# A Helical Minibinder Against the EIIB Subunit of a PTS Transporter

The target is PTS transporter subunit EIIB from Brachyspira, of which the sequence shown may be one domain.

Target sequence: MDIKKIASDIVQVAGKENIISVSSCATRLRLIVKDRSLIDDAKMQAIDGVNGVFFNSNQYQIVLGTEIVKNVYDAVVALGVSGINK

Starting binder, 93 residues: DSEKEVKKYKKEILKILNELEAELKKSPGDYKEYMSKYFDKLDEPLEALLKINPDKTKALMKEIDKVAKNLKARYAFEKPNIPKMNEILKKIQ

Backbone model:
Amino acid sequence: MDIKKIASDIVQVAGKENIISVSSCATRLRLIVKDRSLIDDAKMQAIDGVNGVFFNSNQYQIVLGTEIVKNVYDAVVALGVSGINK
Amino acid sequence: DSEKEVKKYKKEILKILNELEAELKKSPGDYKEYMSKYFDKLDEPLEALLKINPDKTKALMKEIDKVAKNLKARYAFEKPNIPKMNEILKKIQ
């Protein structure tokens, strides 16, 4: 499982400029985005390691394997996305 | 009292997972609906247990990952049935 590739694919599918911030919980990566309609759900779901996607609580939510969610969050932040965990 | 809190959160998680399993046994549904409904409910008890006992909670989270992967597989491919997979596993010695 390539954490950096997963993070890069998520950012590319969502659009780096479309992502306002990222957070995580035990099961999901959460994206606050400028325009939800710009995100292709099928492409996001096709990313290795993504178990599902949904939009809830005004956030684009990406279900990841619970072993990788923290590492993917850190990698997304390393790509320049504003992290809001804490 | 941390022992009471741990017992409460474990019971809450088991209840959520049993409800999800019951929904999956009834019929196929929109996996986004299942993910949204049941995974949102898991947030609070899982985060609480991670603070109390991170190592054992991570082991539980690995089992939850298997549920999520089965949901995706059910709707992305020929929709393998969890009961059918268990039936096959019972025959492996």

All structures, contacts and rankings below were computed with a prediction model, not measured, and real binding may differ.

## Helices 2 and 3 against Phe54, Val63 and Arg28

The first variant carried p.Ser36Ile + p.Asp65Leu. It ranked worse than the starting design, which remained the current lead. In that lead, Ser36 on binder helix 2 packed against target Phe54, while Asp65 on helix 3 hydrogen-bonded to the side chain and backbone of target Thr66. The variant had no dependable predicted placement, so its own contacts cannot be read. Leucine cannot form the hydrogen bonds that Asp65 made, which may have contributed, but the two mutations were not separated.

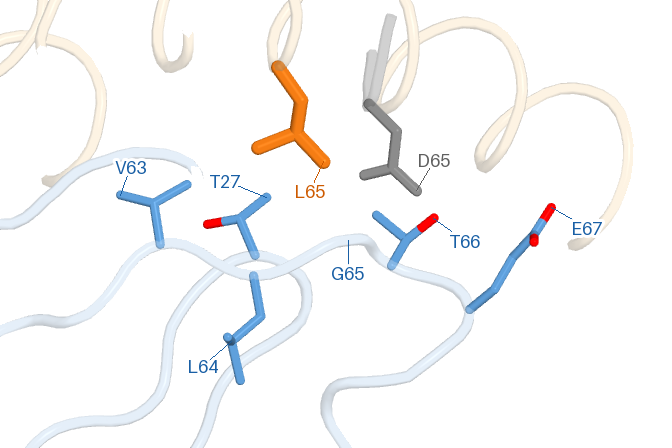
Close-up of p.Asp65Leu near target Gly65, Thr66 and Glu67, with the old side chain in gray, the new one in orange and the target's residues in blue. Dashes in these pictures mark polar contacts in a single prediction; the description keeps to bonds found in a majority of the models.

The next variant combined p.Ala68Leu on helix 3 with p.Ala73Gly in the loop that follows. It ranked far better and became the current lead, with both mutations carried forward. Ala68 had made only slight contact with target Asn51 and Val63; Leu68 packed on target Thr27 and Val63. Residue 73 had no steady target contact before or after. A larger hydrophobic side chain probably covers Val63 better. The whole pose also shifted, however: binder Asp40 gained a salt bridge with target Arg30, while Lys32 lost one with target Asp41. The gain therefore cannot be credited to Leu68 alone.

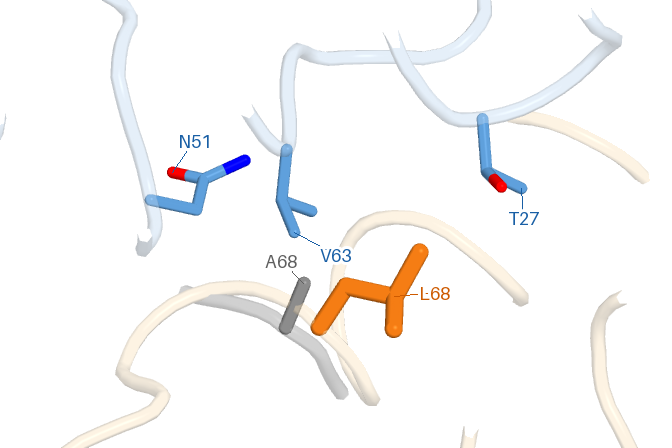
Close-up of p.Ala68Leu beside target Thr27, Asn51 and Val63.

On helix 2, p.Phe39Leu was tested alone. This variant was superior by the score and replaced the current lead. Phe39 had only grazed target Arg28, whereas Leu39 packed on it and made a backbone hydrogen bond to it. Nearby, binder Asp43 gained a salt bridge with Arg28, and Leu46 packed on target Ala26. The smaller, non-aromatic side chain may let the helix sit more favorably here, an inference that outweighs, in the prediction, the loss of Met61's backbone hydrogen bond to target Thr66.

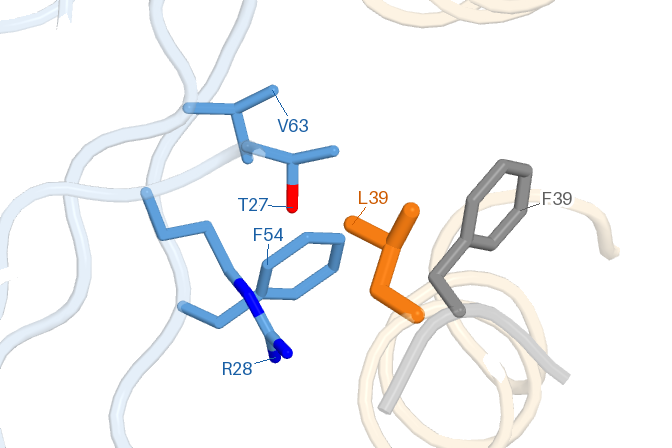
Close-up of p.Phe39Leu near target Thr27, Arg28, Phe54 and Val63.

## The arginine pair and the Thr66–Glu67 loop

The variant p.Asp40Ser + p.Lys62Arg ranked far lower, and the current lead was kept. On helix 2, Asp40 had formed salt bridges with target Arg28 and Arg30; Ser40 made only light contact with Arg28 and Asn56. On helix 3, Arg62 kept Lys62's packing and salt bridge with target Glu67. Serine has no charge to pair with the arginines, a likely reason for the drop, although position 40 was not tested by itself.

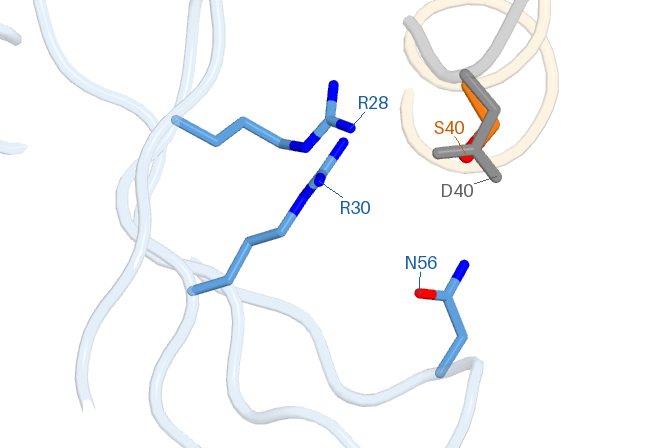
Close-up of p.Asp40Ser near target Arg28, Arg30 and Asn56.

Next came p.Glu5Leu + p.Met61Lys. The pair ranked better, and both mutations entered the current lead. Residue 5, on helix 1, had no steady target contact in either design. On helix 3, Met61 had packed on target Ala26 and Thr66; Lys61 packed on Thr66 and Glu67 and regained the backbone hydrogen bond to Thr66. Binder Ile64 also came to pack on Thr66, and Lys72 formed a backbone-to-backbone hydrogen bond with target Asn51. A long polar side chain plausibly suits this loop, but the share owed to Leu5 is unknown.

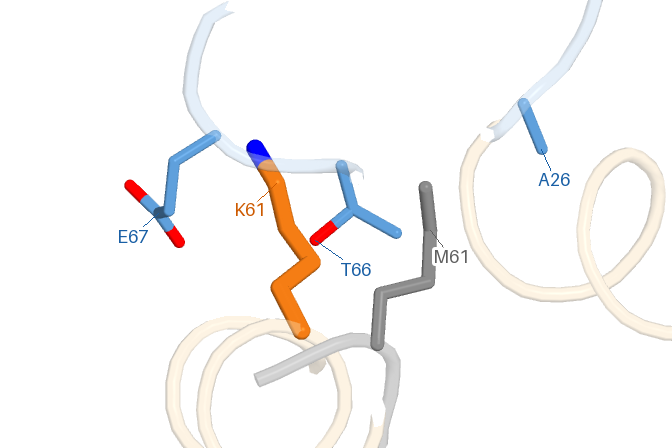
Close-up of p.Met61Lys near target Ala26, Thr66 and Glu67.

A variant with p.Lys32Gln + p.Lys58Arg was inferior by the score, so neither mutation was kept. Lys32 on helix 2 had lightly touched target Phe54; Gln32 packed on it, and its side chain hydrogen-bonded to the backbone of target Val53. On helix 3, Lys58's slight contact with target Glu67 disappeared in Arg58. Elsewhere, Lys61 lost its backbone hydrogen bond to Thr66, and Leu68 no longer packed on Val63. Those losses may have outweighed the new contacts at position 32.

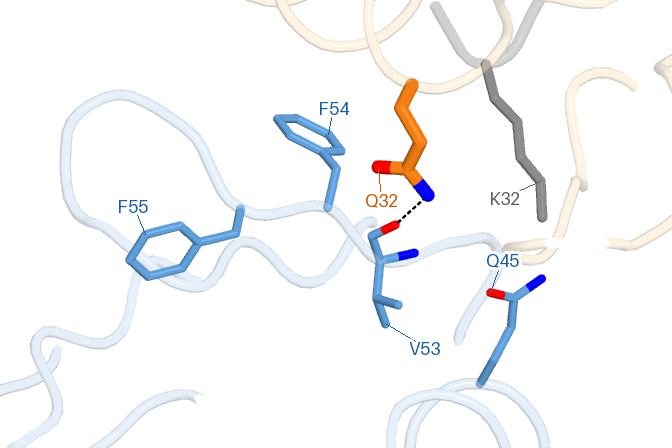
Close-up of p.Lys32Gln near target Gln45, Val53, Phe54 and Phe55.

## Helix 3 along Asn51, and Ser36 on helix 2

The variant p.Lys58Phe + p.Lys72Glu ranked far worse, leaving the current lead in place. Lys58 had sat lightly against target Glu67, while Lys72 had packed on target Asn51 and shared a backbone-to-backbone hydrogen bond with it. The model gave no reliable pose for the variant, so the contacts offer no explanation, and the drop cannot be assigned to either mutation.

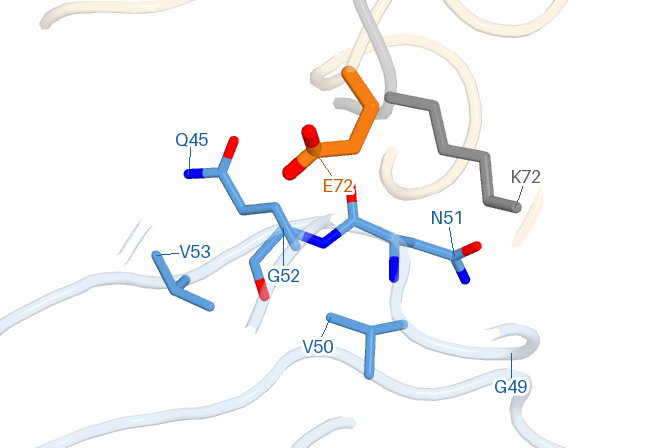
Close-up of p.Lys72Glu near target Val50, Asn51 and Gly52.

With p.Ser36Glu as its only mutation, the following variant ranked lower and was set aside. Ser36 had packed on target Phe54 and hydrogen-bonded to target Asn56. Glu36 kept the bond to Asn56 and added one to target Gln61, but its packing moved from Phe54 to Asn56. Lys61 also lost its backbone hydrogen bond to Thr66. A larger, charged side chain is probably a poorer neighbor for aromatic Phe54 than small serine.

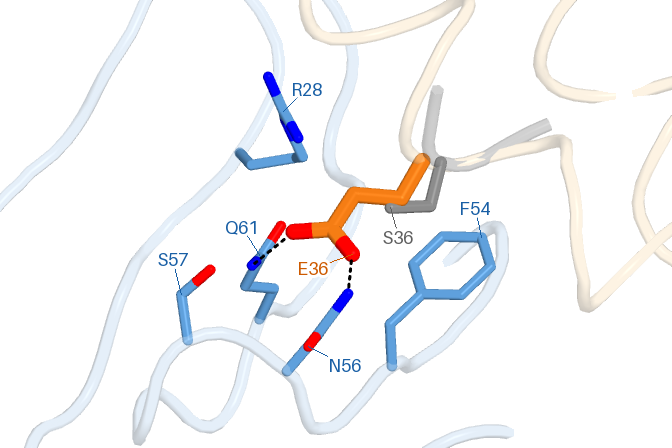
Close-up of p.Ser36Glu near target Phe54, Asn56 and Gln61.

The single mutation p.Lys61Gln left the ranking essentially unchanged, and the current lead kept its lysine. Gln61 retained the backbone hydrogen bond to target Thr66 and the packing on Thr66 and Glu67, and its side chain added a hydrogen bond to Thr66's backbone. Against that, Leu68 lost its packing on Thr27 and Val63. Both residues are long and polar, which may be why they scored alike.

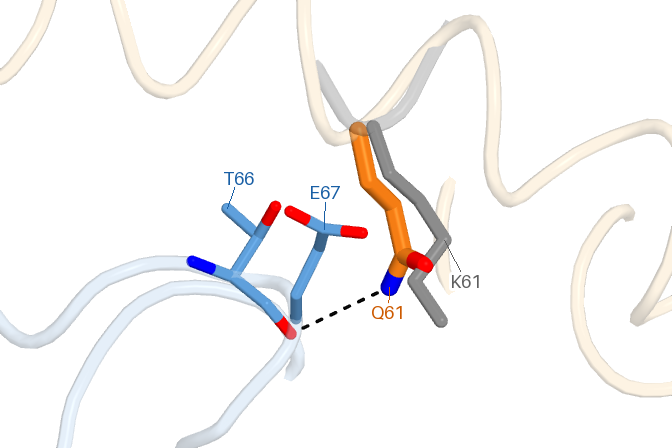
Close-up of p.Lys61Gln near target Thr66 and Glu67.

The variant p.Lys69Met + p.Leu71Val, both on helix 3, ranked far worse and was not carried forward. Met69 packed on target Asn51, where Lys69 had made only slight contact. Leu71 had packed on target Asn51, Phe54 and Val63 and made a backbone hydrogen bond to target Gln45; Val71 did no more than graze Asn51. Valine is smaller and probably covers less of this hydrophobic surface, though the pairing leaves the cause open.

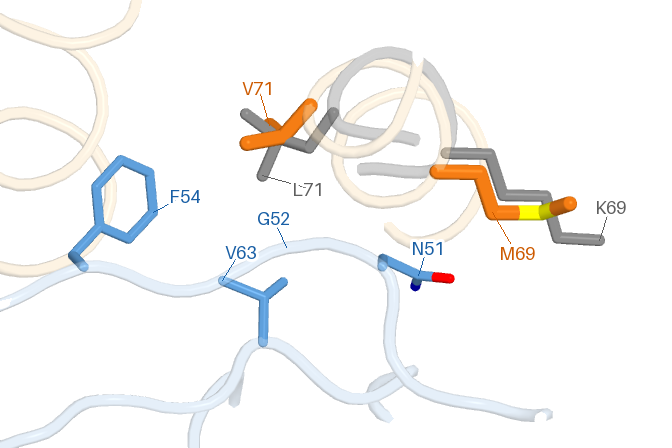
Close-up of p.Leu71Val and p.Lys69Met near target Asn51, Gly52, Phe54 and Val63.

## Leu39, Lys72 and the Asp43–Leu46 turn of helix 2

Two helix 2 mutations, p.Lys32Glu + p.Leu39Tyr, were combined next. The variant ranked far lower, and the current lead stood. Locally, contacts grew: Glu32 packed on target Phe54, and Tyr39 kept Leu39's backbone hydrogen bond to Arg28 and its packing on Arg28 and Val63 while adding Phe54. Farther off, Lys61 lost its contacts with Thr66, and Glu47 its packing on target Cys25. Tyrosine's bulk may have disturbed the wider fit, but the local contacts do not explain the result.

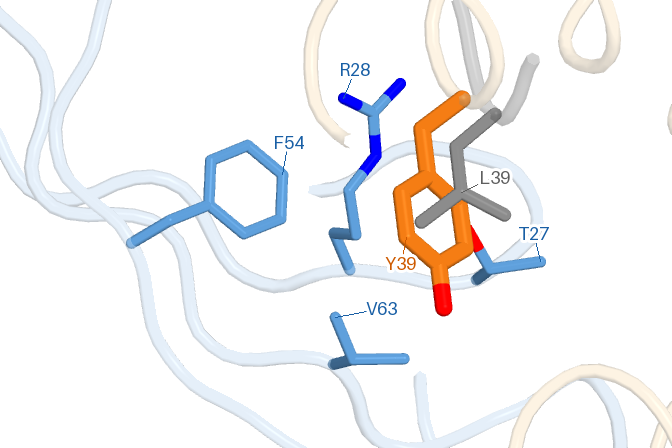
Close-up of p.Leu39Tyr near target Arg28, Phe54 and Val63.

At position 72, p.Lys72Gln was examined alone. It ranked worse, so lysine stayed. Gln72 still packed on target Asn51, but the backbone-to-backbone hydrogen bond with Asn51 gave way to one from the glutamine side chain to the backbone of target Val50. That exchange may be unfavorable, although the contacts explain the result only in part.

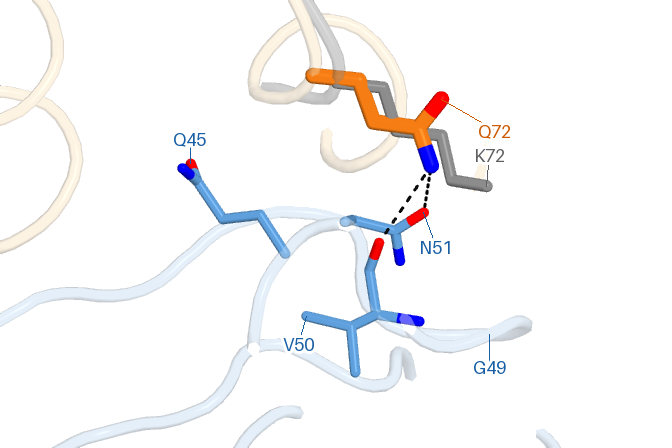
Close-up of p.Lys72Gln near target Gln45, Val50 and Asn51.

The variant p.Asp43Gly + p.Leu46Met was far inferior by the score and was dropped. In the current lead, Asp43 formed salt bridges with target Arg28 and Arg30 and packed on Cys25, while Leu46 packed on Ala26. No trustworthy pose was predicted for the variant. Glycine cannot supply the charge that paired with the arginines, a plausible cause, but Met46 was never tested separately.

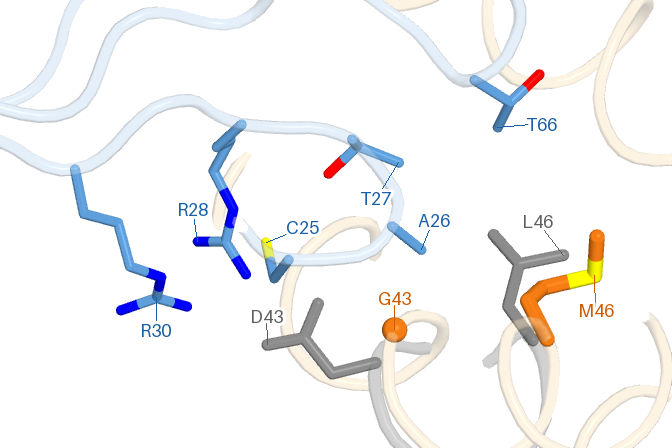
Close-up of p.Asp43Gly and p.Leu46Met near target Cys25, Ala26, Arg28 and Arg30, with the variant laid onto the earlier design's pose.

Helix 3 was then changed by p.Leu71His alone. The variant ranked far worse, and Leu71 was retained. The prediction gave no clear placement to set against Leu71's packing on Asn51, Phe54 and Val63. Histidine is more polar than leucine, which probably suits Phe54 and Val63 poorly; here the drop belongs to a single mutation.

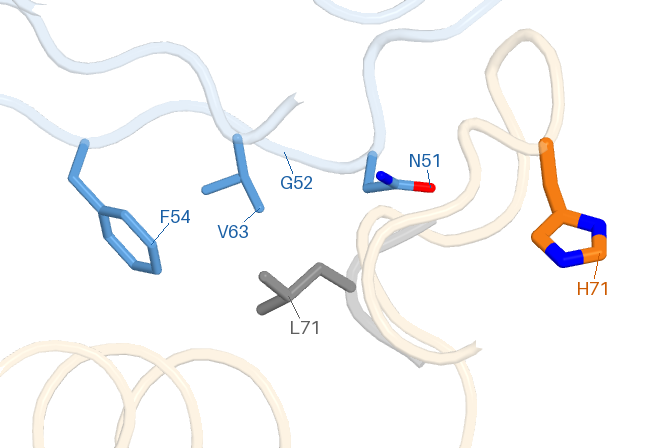
Close-up of p.Leu71His near target Asn51, Phe54 and Val63, with the variant laid onto the earlier design's pose.

## Helix 2 from Leu39 to Glu47, and Lys72 opposite Asn51

The variant p.Lys32Leu + p.Leu39Trp ranked far below the current lead, which did not change. Leu32 touched target Phe54 as lightly as Lys32 had. Trp39 still packed on Arg28 but lost both the backbone hydrogen bond to it and the packing on Val63. Tryptophan may simply be too large for this site, though Leu32 was present too.

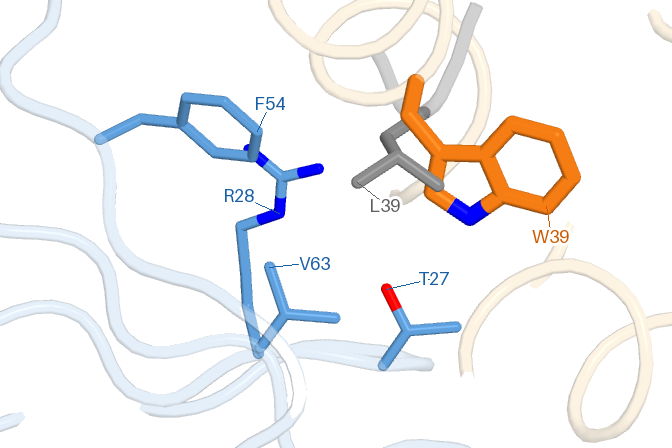
Close-up of p.Leu39Trp near target Thr27, Arg28 and Val63.

Next, p.Glu47Asp on helix 2 was joined with p.Lys69Leu on helix 3. The variant ranked lower and was not adopted. Glu47 had packed on target Cys25 and Ala26, and its side chain had hydrogen-bonded to Ala26's backbone; Asp47 made only slight contact with Ala26. Residue 69 lightly touched Asn51 in both designs. Aspartate carries the same charge on a shorter side chain, so reduced reach is a reasonable, unisolated explanation.

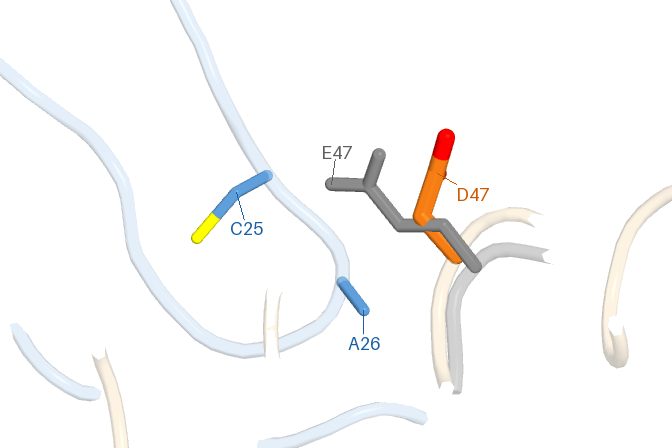
Close-up of p.Glu47Asp near target Cys25 and Ala26.

The variant p.Asp40Arg + p.Lys72Trp ranked far worse, and the current lead was kept. Trp72 packed widely, on target Asn51, Gly52, Phe54 and Val63, but lost the backbone hydrogen bond to Asn51. Arg40 only brushed target Arg28, where Asp40 had formed a salt bridge. The pose shifted as well, and Asp43 lost its salt bridge with Arg30. Placing a positive charge beside Arg28 was probably unfavorable, but the effects of the two mutations remain entangled.

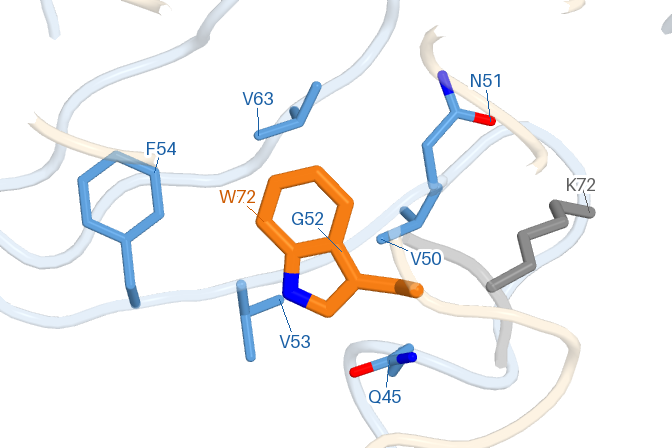
Close-up of p.Lys72Trp near target Asn51, Gly52, Phe54 and Val63.

## Positions 61, 71 and 36

Two mutations already seen singly were paired as p.Lys61Gln + p.Leu71His. The variant was far inferior by the score, and neither was kept. Gln61 held its backbone hydrogen bond to target Thr66 and its packing there, but lost Glu67. His71 had no steady target contact. Since p.Lys61Gln alone had changed little and p.Leu71His alone had ranked far worse, the loss most likely came from removing the hydrophobic side chain at 71.

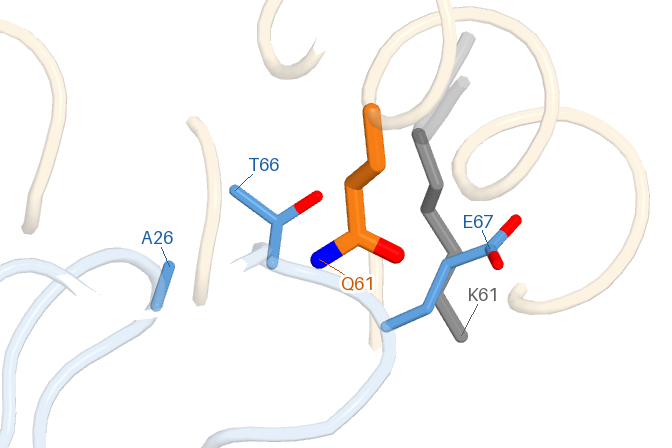
Close-up of p.Lys61Gln near target Ala26, Thr66 and Glu67.

The variant p.Ser36Leu + p.Lys61Asn also ranked far lower, and the current lead was unchanged. Leu36 still packed on target Phe54 but lost Ser36's hydrogen bond to target Asn56, which a leucine side chain cannot make. Asn61 packed on Thr66 but lost the backbone hydrogen bond to it and the contact with Glu67. The lost polar contacts may have mattered, but the blame cannot be divided.

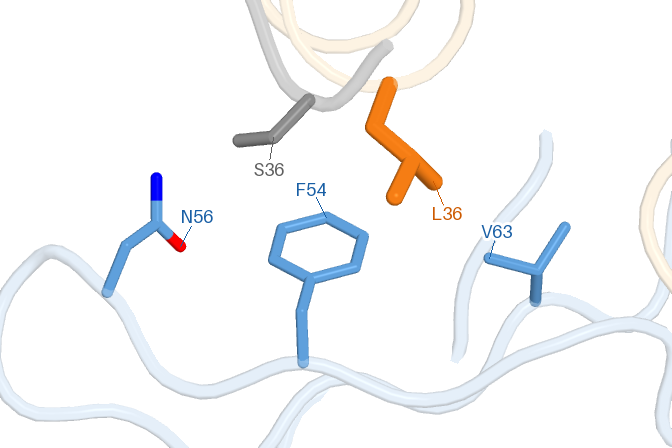
Close-up of p.Ser36Leu near target Phe54, Asn56 and Val63.

The best design overall was therefore the one carrying p.Glu5Leu + p.Phe39Leu + p.Met61Lys + p.Ala68Leu + p.Ala73Gly. It ranked far better than the starting design, and its interface was predicted with confidence.

Final binder: DSEKLVKKYKKEILKILNELEAELKKSPGDYKEYMSKYLDKLDEPLEALLKINPDKTKALKKEIDKVLKNLKGRYAFEKPNIPKMNEILKKIQ

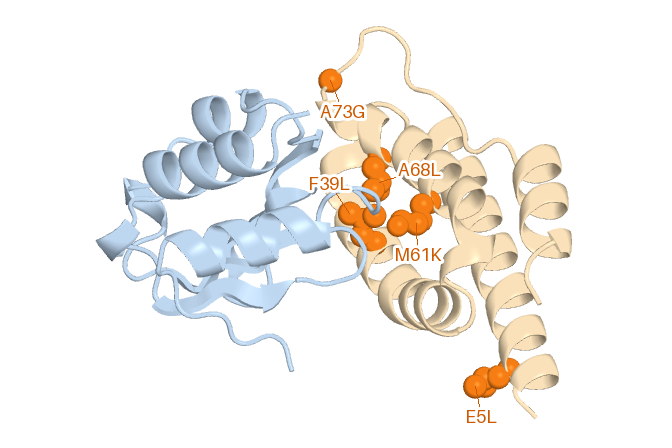
The whole final complex, with the target in pale blue, the binder in pale orange and the side chains that differ from the start as orange spheres.

## What this target wants from a binder

The predictions favor two binder helices with distinct roles. On helix 2, acidic residues at 40 and 43 face target Arg28 and Arg30. Neutral or positive replacements there ranked far worse, though always alongside another mutation. Position 39 favors leucine: it surpassed phenylalanine in a direct test, and variants with tyrosine or tryptophan fell far behind, each with a second change. Position 36 favors small, polar serine between Phe54 and Asn56; glutamate alone ranked worse, as did variants containing isoleucine or leucine. Glutamate at 47 appears to suit Ala26 better than shorter aspartate, with the same caution about paired mutations.

On helix 3, leucine at 71 is the best-supported hydrophobic contact, meeting Asn51, Phe54 and Val63; histidine alone was far inferior. Leucine at 68 probably helps cover Thr27 and Val63, but it arrived together with p.Ala73Gly. Position 61 accepts lysine or glutamine about equally beside Thr66 and Glu67. Lysine at 72 is preferred over glutamine next to Asn51, for reasons the contacts only partly show. Aspartate at 65 hydrogen-bonds to Thr66 and is worth keeping, though its only replacement was tested in a pair.

What the predictions advise against is losing negative charge opposite the arginines, placing polar groups against Phe54 and Val63 at position 71, and adding bulk at 39. They also caution against judging a mutation by its local contacts alone, because several variants gained contacts at the mutated site and still ranked lower.